The target is a four helix bundle protein from Planctomycetota.

Target sequence: MVASAKPNIQVRTFAFAARILKLVRALPTDAAGKAAAYQLARAGTSVGANVEEAQGSHSKAEFVRRMNIARSEAREALYWLRLVAEIDLLPKGRLSVITDEAEQIVRILVSIVKTARSRPA

Starting nanobody, numbered sequentially along the chain: QVQLQESGGGLVQPGGSLRLSCAASGSILSKSDVGWYRQDPGKGRELVALILSGGITYYAGSVKGRFTISRDNAKNTVYLEMSSLKPEDTAVYYCNALYFDKRRGFENFWGQGTQVTVSS

A model of the two together, with the target as the first chain:
């Protein structure tokens, strides 16, 4: 038997971070591109980092806190992706899959936080 | 212009198996994250399986243990092996390649889709 030890969301947010880092390397190197690249890289990689830390938590409260930070970072990454598209730093068609993925990650993390809060301590 | 071509869809009975293929017109899949998405009429696309260029895989909970994604770089093809198929797996399946190269930048390619129907 070969089993994946990592939770689905942990793998998914790692993949998202990898894709974000590839995307920011393709942004223009002018002032707007550099600003967007920095912010998007920080927010996009922080999603998975907080999900990773949540797996090591020793309490429900810590888990919820970490997952809620991950959700917040995913919403910020989504903001920057939309802004990159709006000012045409990259064509919208190239951004559609990663933008939709950010939306799905936000929804998944909202659901995880909601479920964790509703469980008895 | 790179094009993705899905194949292998069709009609199958519950419990059956299919293998979907995603082939590229250029040698781009070895540098791509490749995902299979599925879509029911009137709904958005669901990520079903993903293989990163580095080999890490992801599966949606609804298909984990039944579907296997793999890459054959020599054939420039990504496969989705589907087993223990259920009526709920009925959908159009799309291949997506997210390609990065420092020369070509960041590219997003879709195939045209292939229909999978699981019905008695």

All structures and effects on binding here came from computational prediction and were not measured.

## Candidate 1: position 50

After mutating L to G at position 50, in the binder's CDR2, predicted binding fell sharply. L50 had only grazed the target's A15 and R19, and glycine made no steady contact. Among other changes, the binder's D33 lost its salt bridge to R19, suggesting that the leucine supported its neighbors.

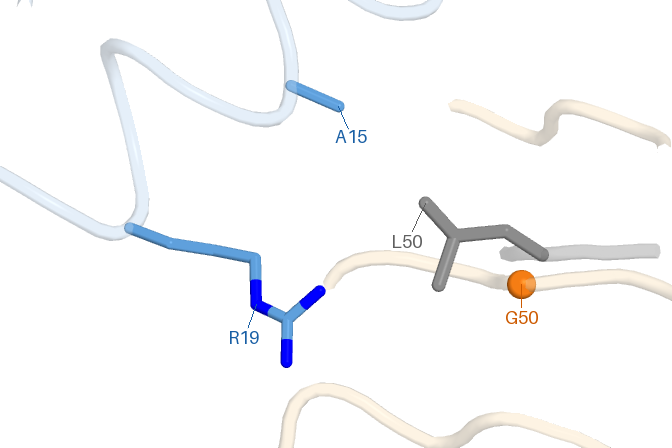
L to G at position 50 beside target A15 and R19, with the old side chain gray, the new one orange and target residues blue. Here and below, any dashes link polar atoms that lie close in one sampled model; the text counts only contacts that most of the models share.

## Candidate 2: position 50

With L to D at position 50, the binder was likely much looser than the running best, still the starting design. No reliable pose emerged. Aspartate might seem a partner for the target's R19, but burying a charge near A15 may have cost too much.

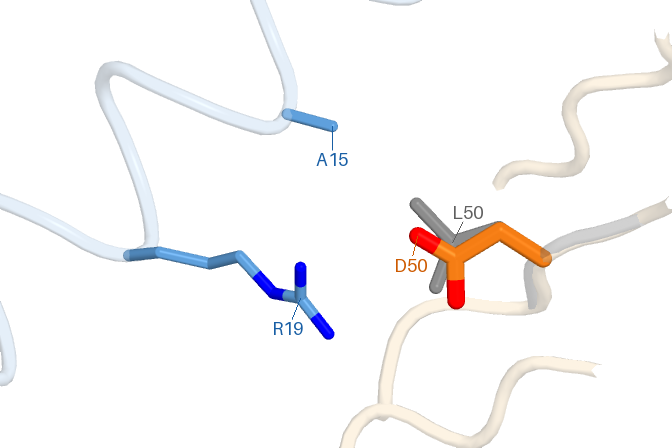
L to D at position 50, overlaid on the earlier pose, near target A15 and R19.

## Candidate 3: position 98

If L was changed to M at position 98, in CDR3, binding was predicted to improve, and this became the running best. Both side chains rested on the target's R19, but the binder's L50 now packed there too, and its Y58 and F100 reached target V11 and A26. A few other contacts lapsed. Flexible, unbranched methionine may have let the surrounding residues settle better.

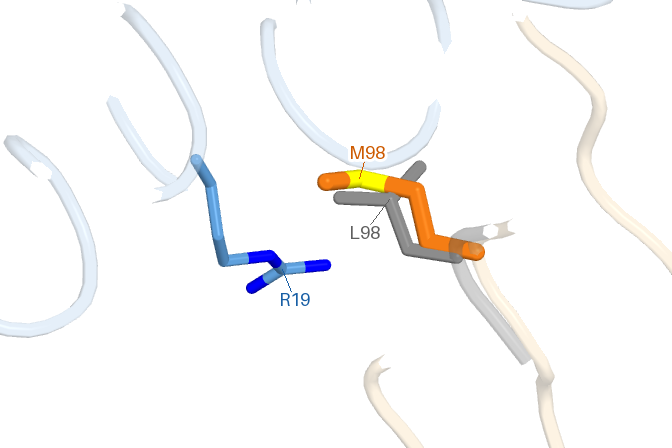
L to M at position 98, with target R19.

## Candidate 4: position 52

L to W at position 52, in CDR2, left the modelled hold on the target far looser. Leucine had lain against target A15 and R19, whereas tryptophan gave no trustworthy pose. Its double ring was probably too large for the space.

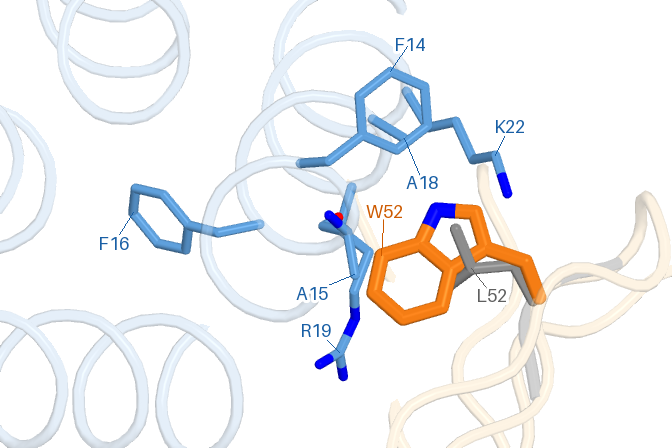
L to W at position 52, overlaid on the earlier pose, among target F14, A15, A18, R19 and K22.

## Candidate 5: position 58

Modelling Y to F at position 58, in CDR2, suggested essentially unchanged binding, and the mutation was not kept. Phenylalanine preserved the packing on target N8, V11 and R12 but lost the hydrogen bond to R12. The ring apparently mattered more than its hydroxyl.

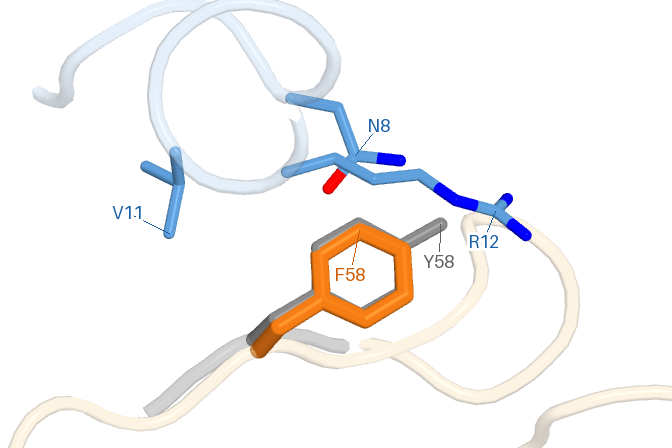
Y to F at position 58, with target N8, V11 and R12.

## Candidate 6: position 58

After Y to E at position 58, predicted binding was greatly reduced. The model could not place the binder with confidence. Glutamate could in principle pair with the target's R12, but it lacked the flat surface that tyrosine had laid across N8, V11 and R12.

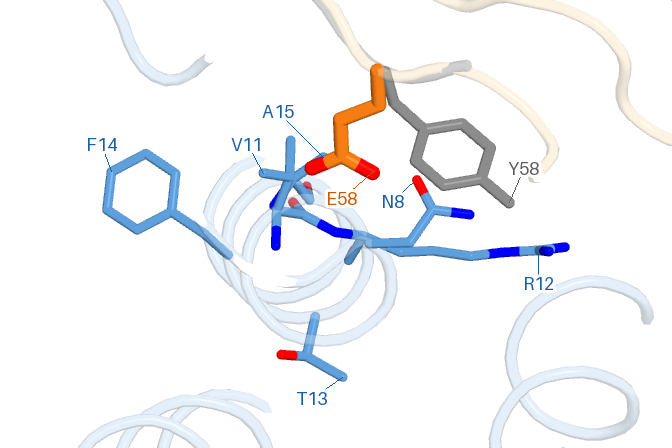
Y to E at position 58, overlaid on the earlier pose, near target N8, V11, R12 and A15.

## Candidate 7: position 56

I to D at position 56, in CDR2, gave a binder likely much looser than the running best. Isoleucine had packed on the target's F14, while aspartate found no lasting contact. A short, charged side chain probably offered little to that hydrophobic surface.

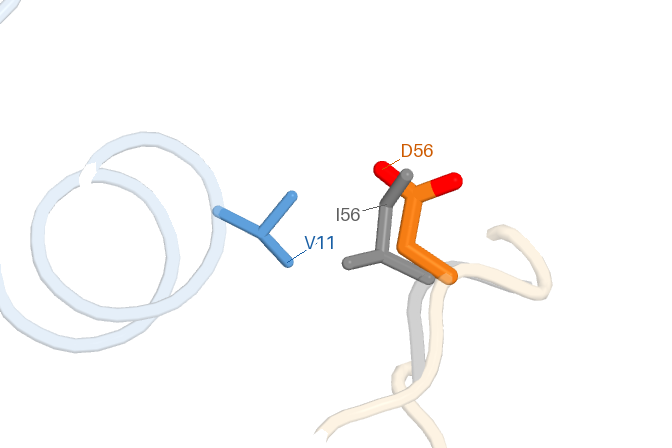
I to D at position 56 near target V11, with the old binder overlaid on the new pose.

## Candidate 8: position 50

If L was changed to H at position 50, binding was expected to weaken greatly. In the running best, leucine packed on target R19; histidine only brushed A15 and R19, and the binder's F100 lost target R25 and A26. Together with glycine and aspartate, this suggested a need for a nonpolar side chain of moderate size.

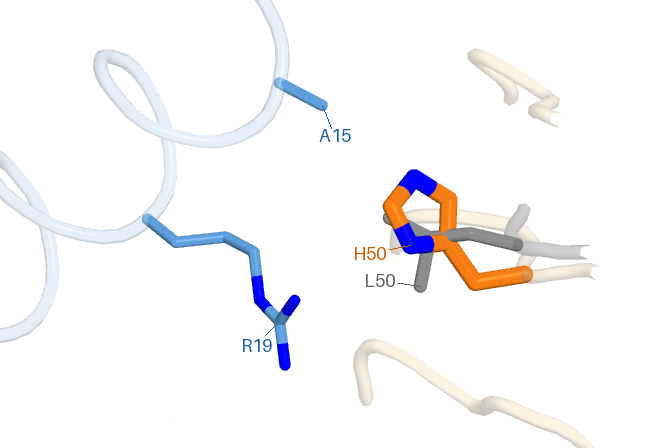
L to H at position 50, with target A15 and R19.

## Candidate 9: position 106

F to P at position 106, in CDR3, left the predicted hold tighter and was carried forward alongside M98. Proline kept phenylalanine's packing on target L23 and R94 and its backbone hydrogen bond to R94, and added I98. The binder's M98 gained target V97 and I98, though some contacts elsewhere disappeared. Proline restricts the backbone, so it may have steadied the loop while supplying a compact nonpolar surface.

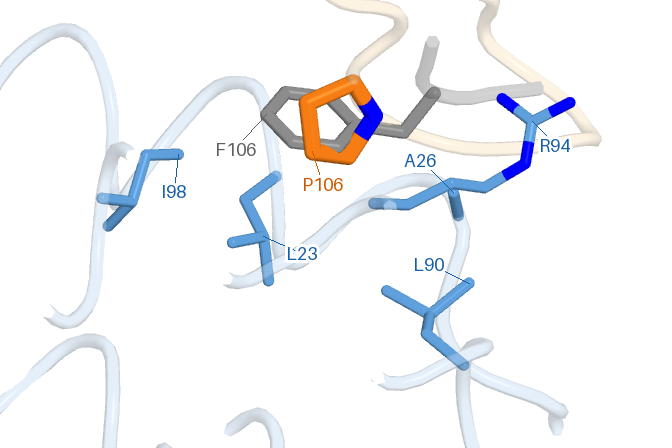
F to P at position 106, among target L23, A26, L90, R94 and I98.

## Candidate 10: position 58

Modelling Y to F at position 58 on the new running best again suggested little change in binding, and tyrosine stayed. As before, the ring covered target N8, V11 and R12, and losing the hydrogen bond to R12 had no evident cost.

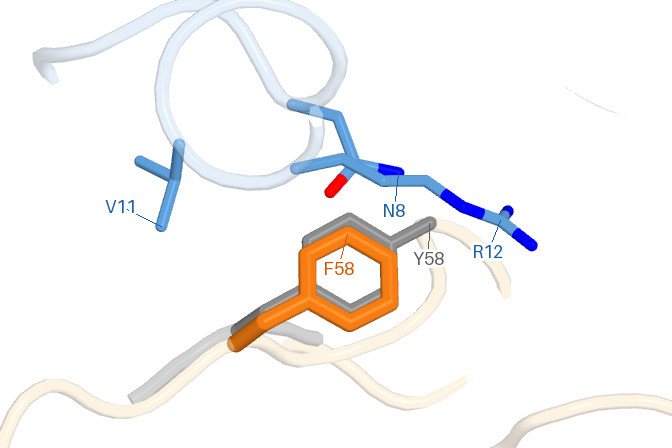
Y to F at position 58, beside target N8, V11 and R12.

## Candidate 11: position 106

After P to A at position 106, predicted binding was reduced. Alanine retained the backbone hydrogen bond to target R94 but gave up the packing on L23, R94 and I98. The binder's M98 and F100 also came away from target R19. Smallness alone therefore seemed unlikely to explain proline's advantage.

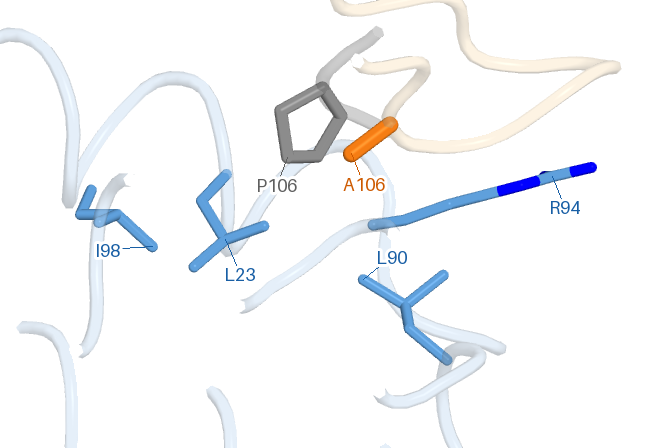
P to A at position 106, with target L23, L90, R94 and I98.

## Candidate 12: position 56

With I to Y at position 56, the binder was likely tighter than the running best, and it took over that role. Isoleucine had packed only on target F14, whereas tyrosine spread across V11, F14 and A15. The binder's G105 gained a backbone hydrogen bond to target R94, although CDR3 lost its packing on I98. The broad ring plausibly covered more of the hydrophobic patch that aspartate had failed to engage.

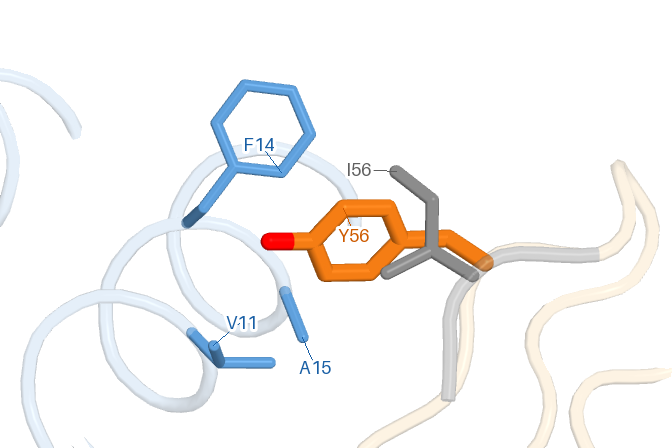
I to Y at position 56, with target V11, F14 and A15.

## Candidate 13: position 103

If R was changed to V at position 103, in CDR3, binding was predicted to stay about the same, so arginine remained. Both side chains merely skimmed the target's A26. At this edge of the interface, neither charge nor length appeared to count for much.

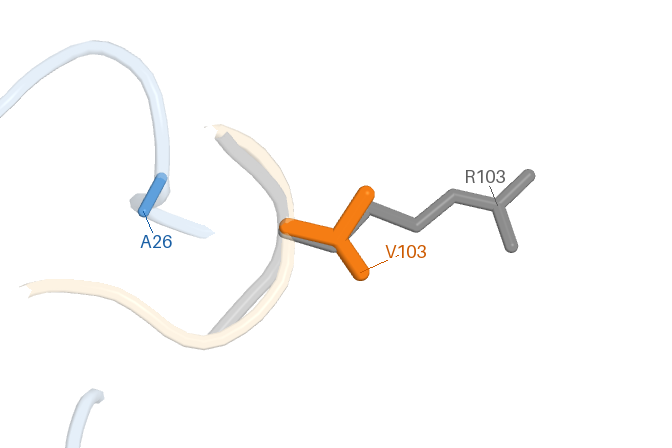
R to V at position 103, near target A26.

## Candidate 14: position 58

Y to D at position 58 left the computed hold far looser. Aspartate still touched target V11 and R12 but lost N8 and the hydrogen bond to R12, and the binder's Y56 slipped off target A15. As with glutamate, an acid seemed a poor substitute for a ring, even beside an arginine.

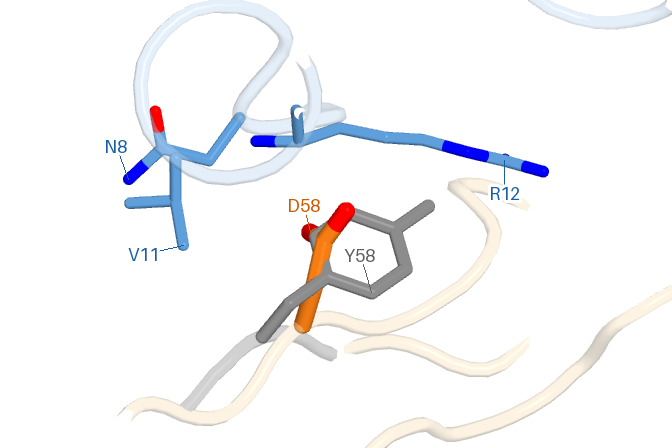
Y to D at position 58, with target N8, V11 and R12.

## Candidate 15: position 106

Modelling P to D at position 106 suggested much poorer binding. Aspartate lay against target R94 and kept the backbone hydrogen bond, but lost L23. The pose shifted, and the binder's D33, M98 and F100 stopped packing on target R19. A charge was probably unwelcome among the target's leucines here.

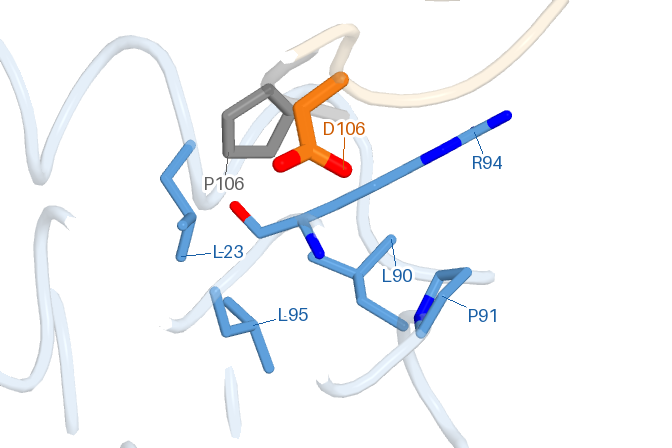
P to D at position 106, among target L23, L90, P91, R94 and L95.

## Candidate 16: position 106

After P to Y at position 106, predicted binding declined. Tyrosine still packed on target L23 but lost the backbone hydrogen bond to R94. The binder's F100 traded target R19 for R25 and A26, and its D33 lost the salt bridge to R19. Like phenylalanine, tyrosine may have been too bulky, or left the loop too free, to match proline.

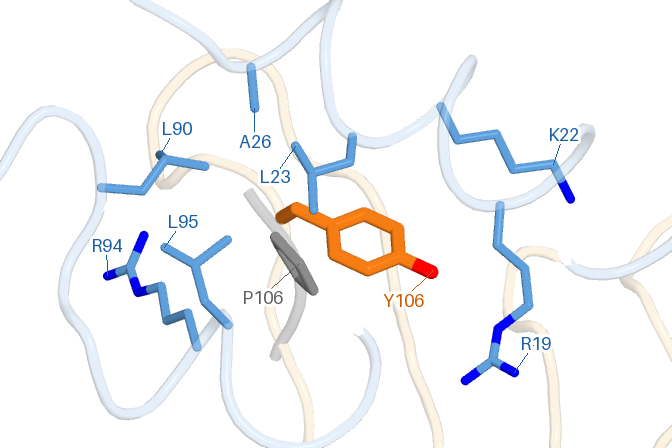
P to Y at position 106, with target R19, K22, L23, A26 and R94.

## Candidate 17: position 33

D to E at position 33, in CDR1, gave a binder likely looser than the running best. Aspartate had packed on target R19 and formed salt bridges with both R19 and K22; glutamate kept only the bridge to K22. The charge was the same, so the extra length probably misplaced the carboxylate.

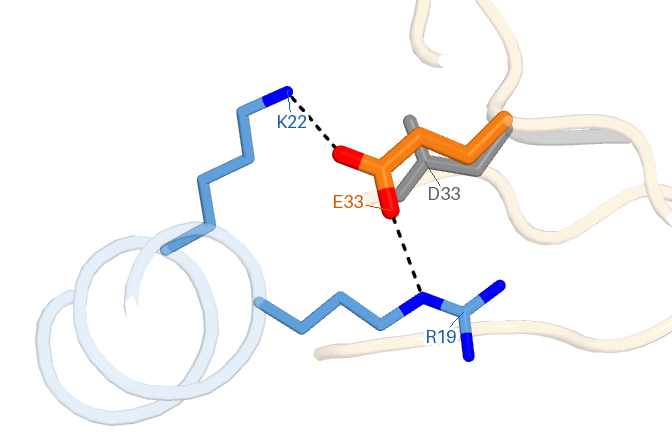
D to E at position 33, with target R19 and K22.

## Candidate 18: position 33

If D was changed to M at position 33, binding was expected to weaken drastically. No dependable pose was found. Neutral methionine could not form aspartate's salt bridges with target R19 and K22, suggesting that removing the charge cost more than moving it.

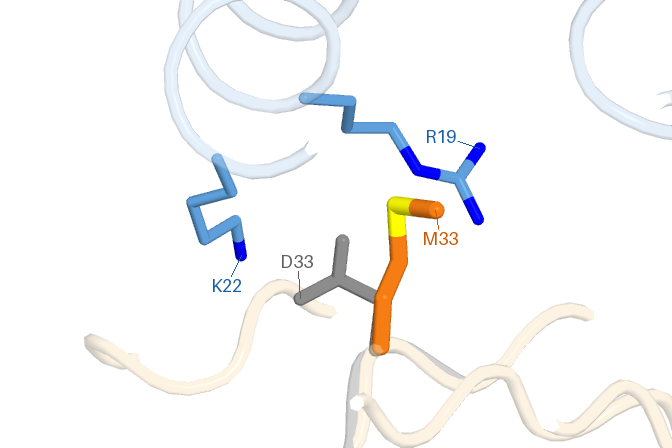
D to M at position 33, overlaid on the earlier pose, near target R19 and K22.

## The final design

Candidate 12 was the overall best, combining L to M at position 98, F to P at position 106 and I to Y at position 56. Its interface was modelled with confidence, and it was predicted to bind far better than the starting design.

Final sequence: QVQLQESGGGLVQPGGSLRLSCAASGSILSKSDVGWYRQDPGKGRELVALILSGGYTYYAGSVKGRFTISRDNAKNTVYLEMSSLKPEDTAVYYCNAMYFDKRRGPENFWGQGTQVTVSS

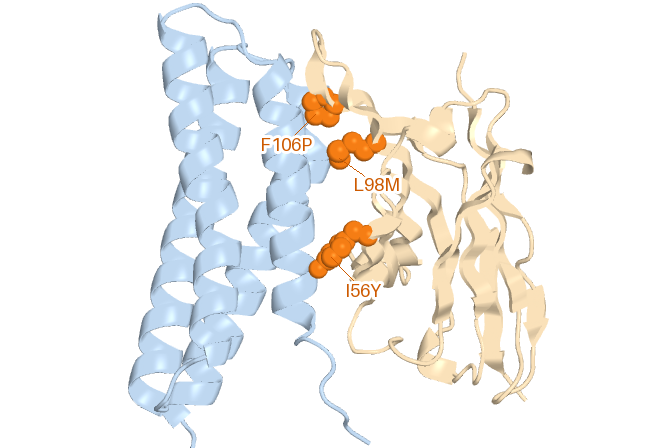
The final complex, with the target pale blue, the binder pale orange and the side chains that differ from the start as orange spheres.

## What this target wanted

The predictions favored a short acid at binder position 33, paired with target R19 and K22. Around R19 they favored moderately sized nonpolar side chains: leucine at binder positions 50 and 52, and methionine at 98. Along the target's helical stretch from N8 to A15, they favored rings, with tyrosine at binder position 56 and either tyrosine or phenylalanine at 58.

In CDR3, proline fared best at position 106, against target L23 with its backbone bonded to R94, while position 103 tolerated valine. The binder's F100 on target R19, K22 and L23, E107 on R94 and W110 on V97 also contributed contacts, but were never varied.

The predictions disfavored acids at binder positions 50, 56, 58 and 106, even with target arginines nearby. They also argued against glycine or histidine at 50, tryptophan at 52, alanine or an aromatic ring at 106, and lengthening or neutralizing the acid at 33.